# Redesigning a nanobody against a DUF3015 protein

Our target was a DUF3015 domain-containing protein from a Bdellovibrionales bacterium.

Target sequence: MLGRIAVILCLSFSSSSWGQDFSCGLIMGLGPGLKLIHFQNQKVSGAKDFAFARSSVLLTRQMSSNLADDLDVLVHRAGGQNAYATGVMKEMAGQFQVLAKDEKKAYTLGGWKEIISDQGERLETIAGQYQELLNFVCAAPIKPEQGQCWGYWPRQAQ

Starting nanobody, numbered sequentially rather than by an antibody scheme: QVQLQESGGGLVQAGGSLRLSCAASGNIFSGNTMGWYRQAPGKEREFVAGITSRRAANYADSVKGRFTISRDNAKNTVYLQMNSLKPEDTAVYYCAVLQVIDVWDVEMYMYWGQGTQVTVSS

Nobody measured binding here; every structure and outcome came from computational prediction.

## Trp104Met

We began in the nanobody's CDR3 loop with Trp104Met, which gave a far poorer predicted binder. The tryptophan had rested against the target's Leu34, Lys35, His38, Phe39 and Ala127. With methionine, the nanobody could not be placed reliably, so perhaps a flexible chain was no substitute for a broad ring. The starting design remained our parent sequence, the best so far.

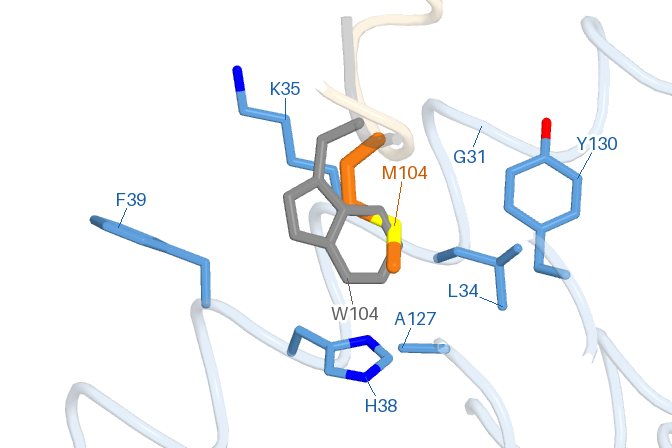
Trp104Met near target Leu34, Lys35, His38 and Ala127, with the old side chain gray, the new one orange and target residues blue. The close-ups each come from a single predicted structure, whose polar contacts are dashed; the discussion ignores those that don't recur across predictions.

## Asp105Glu

Next door, Asp105Glu was expected to help, and it entered the parent sequence. Both acids formed a salt bridge with target Lys35, but glutamate's extra methylene may have let the charges meet more comfortably. Nearby, binder Val106 gained contact with target Tyr130, while binder Val103 and Trp104 lost target Leu134 and Lys35, respectively. The contacts alone offered no clear explanation.

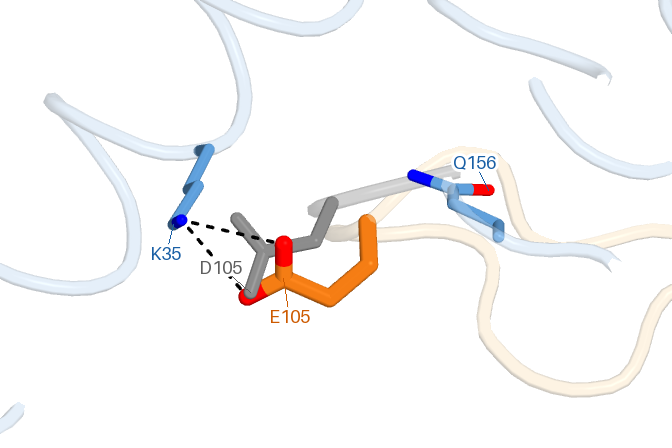
Asp105Glu beside target Lys35 and Gln156.

## Trp104Gln

Back at position 104, Trp104Gln was expected to hurt badly. Where tryptophan had touched target Leu34, His38 and Ala127, glutamine left us without a trustworthy model of the complex. Its amide could offer hydrogen bonds but little nonpolar surface, again suggesting that the ring mattered. We kept tryptophan.

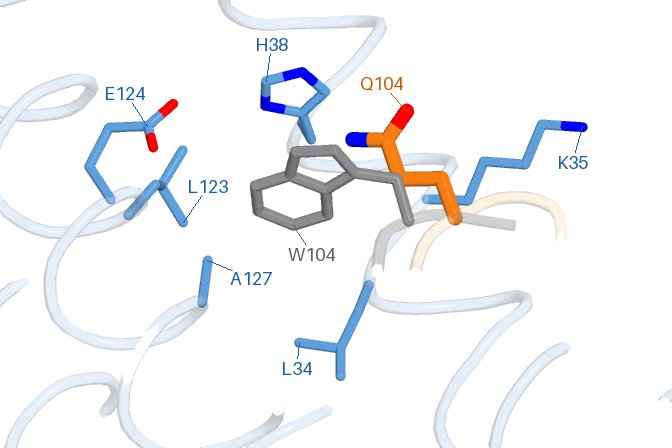
Trp104Gln, laid onto the earlier design's pose, near target Leu34, His38 and Ala127.

## Leu98Phe

Near the base of CDR3, Leu98Phe produced a better predicted binder. In the parent sequence, leucine lay against target Asn135, Cys138 and Ala139, where a helix gave way to a loop. Phenylalanine kept those neighbors and also reached target Pro154, plausibly filling the space more completely. Over in CDR2, binder Asn58 gained a hydrogen bond to the backbone of target Phe136. We carried Phe98 forward.

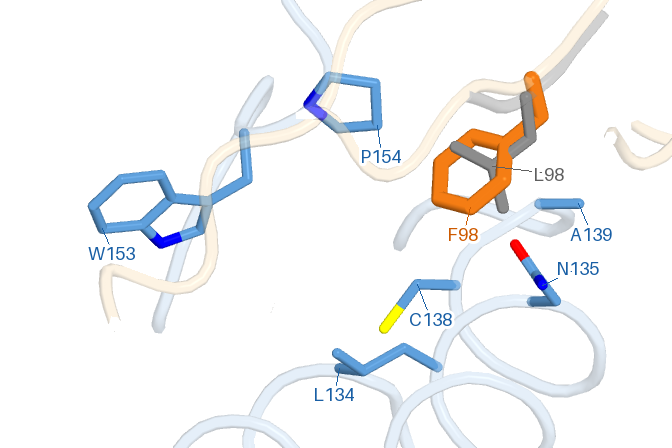
Leu98Phe among target Asn135, Cys138, Ala139 and Pro154.

## Trp104Tyr

What about Trp104Tyr? This replacement left predicted binding about the same. Tyrosine covered target Leu34, Lys35, His38 and Ala127, as tryptophan had, and added a hydrogen bond to His38. Set beside methionine and glutamine, it suggested that this helical surface preferred an aromatic ring, though not necessarily tryptophan's. The parent sequence stayed as it was.

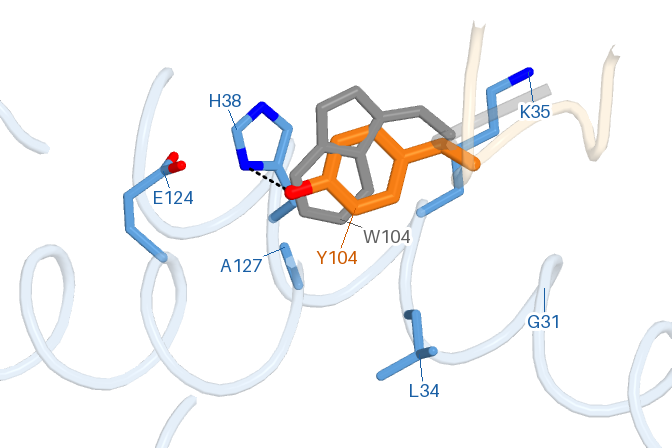
Trp104Tyr with target Leu34, Lys35, His38 and Ala127.

## Tyr109Leu

Farther along CDR3, Tyr109Leu was expected neither to help nor to hurt. Both side chains leaned on target Arg155, so that contact apparently needed no aromatic ring. We retained tyrosine.

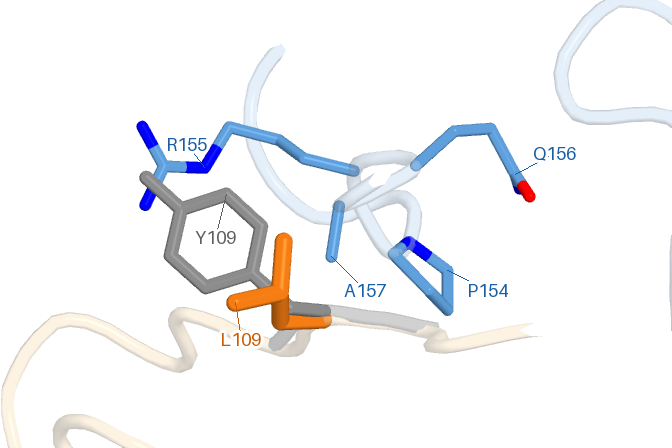
Tyr109Leu alongside target Pro154, Arg155, Gln156 and Ala157.

## Met110Ile

One residue over, Met110Ile made essentially no difference to predicted binding and was not adopted. Either residue formed backbone-to-backbone hydrogen bonds with target Arg155 and Ala157. Such bonds use no side-chain atoms, which probably explained the tolerance.

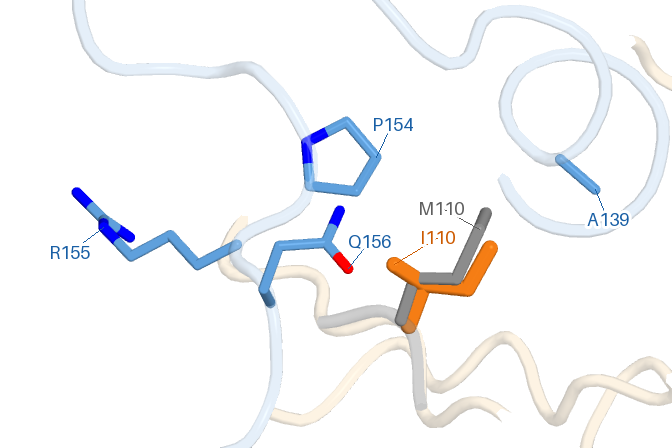
Met110Ile near target Ala139, Pro154 and Arg155.

## Thr52Val and Phe98Leu

This step paired Thr52Val in CDR2 with Phe98Leu in CDR3, and the result was a poorer predicted binder. Valine, shaped like threonine but lacking its hydroxyl, stayed against target Asn135 and Phe136 and gave up the hydrogen bond to target Glu132. Binder Arg54 lost its salt bridge to that same glutamate, while Leu98 fell short of target Pro154. Either replacement could have been responsible, and we kept neither.

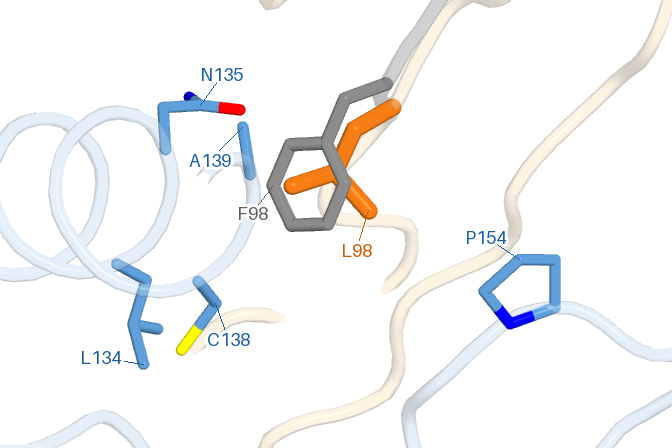
Phe98Leu with target Asn135, Cys138, Ala139 and Pro154.

## Phe98Met and Met108Ile

Together, the CDR3 replacements Phe98Met and Met108Ile were expected to hurt severely. Methionine at 98 missed target Pro154. The original Met108 had touched target Met28 and Cys138 and made a backbone hydrogen bond with target Arg155; isoleucine merely grazed Cys138. The nanobody also shifted on the target. A shorter, branched side chain may have fitted poorly at 108, but we could not separate the two effects. The parent sequence stood.

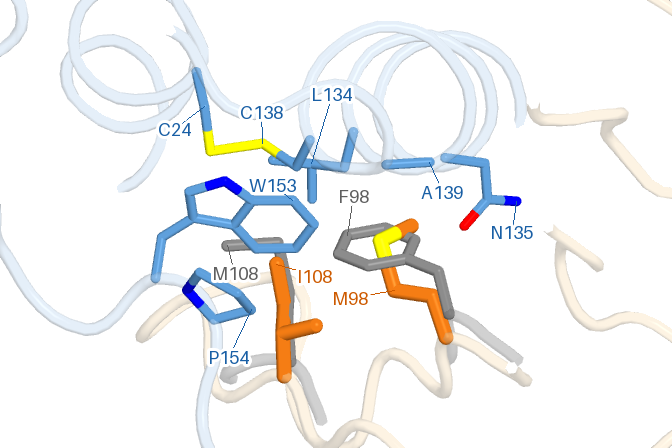
Phe98Met and Met108Ile near target Leu134, Cys138, Ala139 and Pro154.

## Val100Ala

Still in CDR3, Val100Ala yielded a much poorer predicted binder. Valine had nestled against Gln131 and Leu134 on a target helix, whereas alanine only brushed Gln131 and Asn135. Binder Val106 lost touch with target Leu134 too. Removing two methyl groups probably loosened a small hydrophobic cluster, and valine stayed.

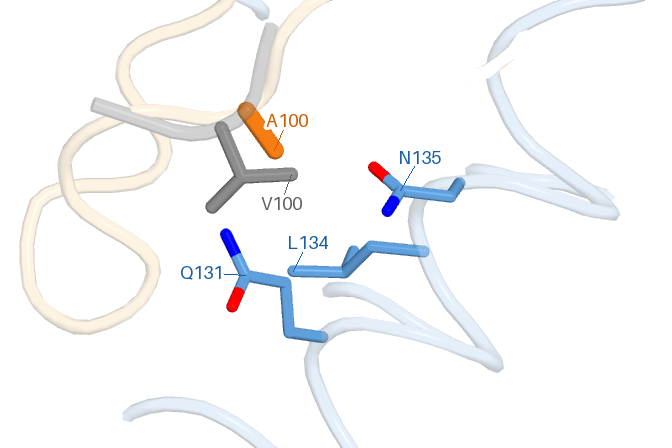
Val100Ala beside target Gln131, Leu134 and Asn135.

## Arg54Gly and Phe98Tyr

Combining Arg54Gly in CDR2 with Phe98Tyr in CDR3 was expected to hurt greatly. In the parent sequence, Arg54 formed a salt bridge with target Glu132, and Phe98 sat among target Asn135, Cys138, Ala139 and Pro154. The variant had no dependable placement, so we could only speculate. Glycine removed a charge and added flexibility, while tyrosine may have pushed a hydroxyl into a snug space. Both were set aside.

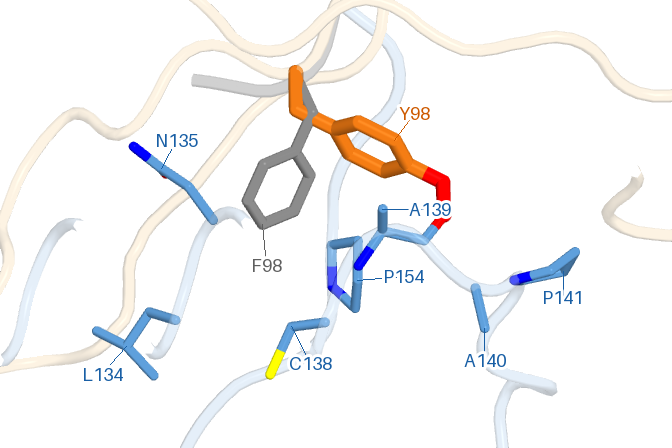
Phe98Tyr with target Asn135, Cys138, Ala139 and Pro154.

## Trp104Tyr and Tyr109Thr

With Trp104Tyr and Tyr109Thr together in CDR3, we obtained a better predicted binder, and both joined the parent sequence. Tyr104 again preserved tryptophan's contacts and hydrogen-bonded to target His38. At 109, tyrosine had simply rested against target Arg155, but threonine made a hydrogen bond to its backbone. Binder Met108 also picked up target Leu134.

Remember that Trp104Tyr alone had been neutral in this same parent sequence. That pointed to Thr109, by itself or in partnership with Tyr104, perhaps because its short side chain held a hydroxyl close to the target's backbone.

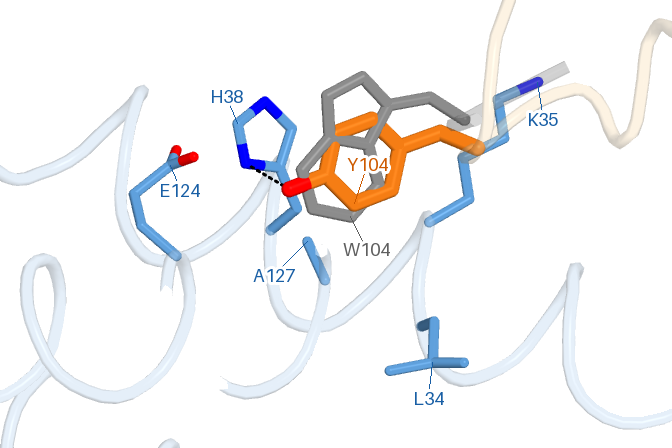
Trp104Tyr among target Leu34, Lys35, His38 and Ala127.

## Arg54Ser and Tyr104Trp

The pairing of Arg54Ser in CDR2 with Tyr104Trp in CDR3 was expected to hurt. Serine could hydrogen-bond to target Glu132, but arginine's salt bridge was gone, as was its hydrogen bond to the backbone of target Gly128. Tryptophan reproduced tyrosine's contacts, including the bond to target His38. Losing arginine therefore seemed the likelier cause, although this step did not isolate it. We kept Arg54 and Tyr104.

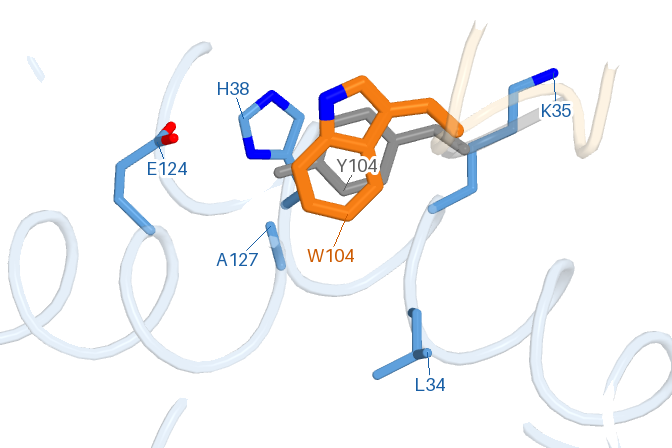
Tyr104Trp beside target Leu34, Lys35, His38 and Ala127.

## Thr52Ser and Ala56Leu

Within CDR2, Thr52Ser and Ala56Leu made for a far poorer predicted binder. Threonine had hydrogen-bonded to target Glu132 and touched target Asn135 and Phe136. Serine, despite its hydroxyl, only skimmed Phe136. Leucine at 56 met target Tyr84 and Phe136, just as alanine had. Perhaps threonine's methyl group had oriented its hydroxyl, or perhaps the bulkier leucine crowded the loop. Neither replacement went forward.

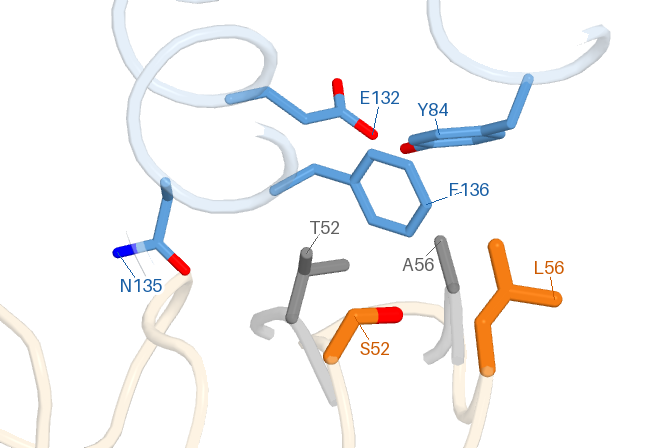
Thr52Ser and Ala56Leu near target Tyr84, Glu132, Asn135 and Phe136.

## Phe98Leu

On its own, Phe98Leu was expected to hurt a great deal. Leucine retained target Ala139 but lost Asn135, Cys138 and Pro154. Binder Arg54 also let go of target Gly128 and traded its salt bridge with target Glu132 for one with Glu91. Leucine had reached Pro154 in the starting design, so reach alone could not be the whole story; the rigid ring may have steadied the wider interface. Phenylalanine stayed.

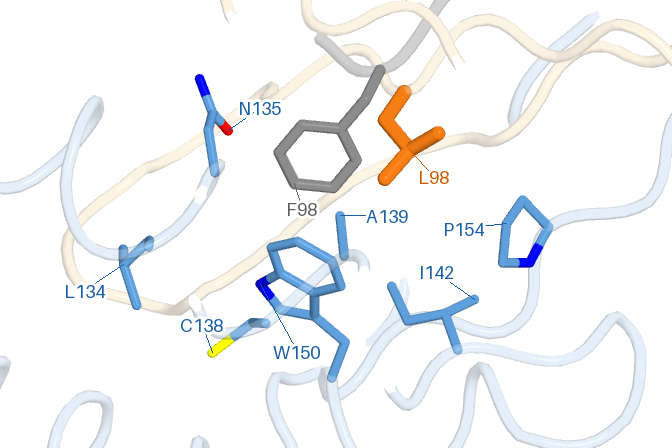
Phe98Leu among target Asn135, Cys138, Ala139 and Pro154.

## Asp105Glu, Leu98Phe, Trp104Tyr and Tyr109Thr together

The best design overall carried these four replacements, all in CDR3. It was a far better predicted binder than the starting nanobody, although confidence in its modelled interface was only moderate.

Final sequence: QVQLQESGGGLVQAGGSLRLSCAASGNIFSGNTMGWYRQAPGKEREFVAGITSRRAANYADSVKGRFTISRDNAKNTVYLQMNSLKPEDTAVYYCAVFQVIDVYEVEMTMYWGQGTQVTVSS

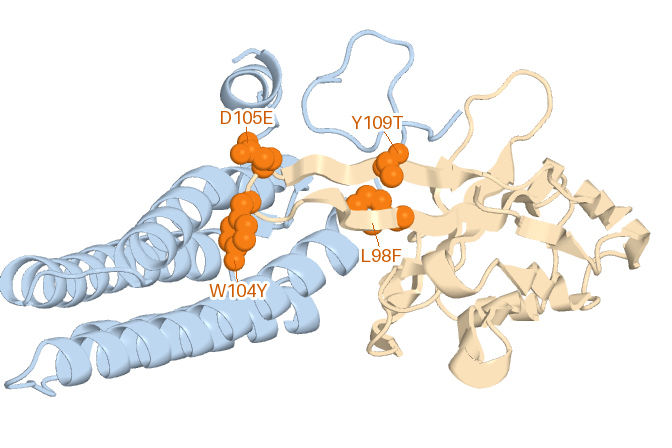
The whole final complex, with the target pale blue, the binder pale orange and side chains that differ from the start as orange spheres.

So what did this target want from a binder? In CDR3, the predictions favored phenylalanine at 98 against target Cys138, Ala139 and Pro154, valine at 100 against target Gln131 and Leu134, and tyrosine or tryptophan at 104 beside target Leu34 and His38. They preferred glutamate to aspartate at 105, opposite target Lys35. Binder residues 108 to 110 held the target's backbone around Arg155, with threonine favored at 109 alongside Tyr104, and either methionine or isoleucine accepted at 110.

On the weaker evidence of paired replacements, the predictions also favored keeping binder Thr52 and Arg54 facing target Glu132, a small residue at 56 and methionine at 108. The changes they argued against most clearly were removing the ring at 104, shrinking Val100 to alanine and returning Phe98 to leucine.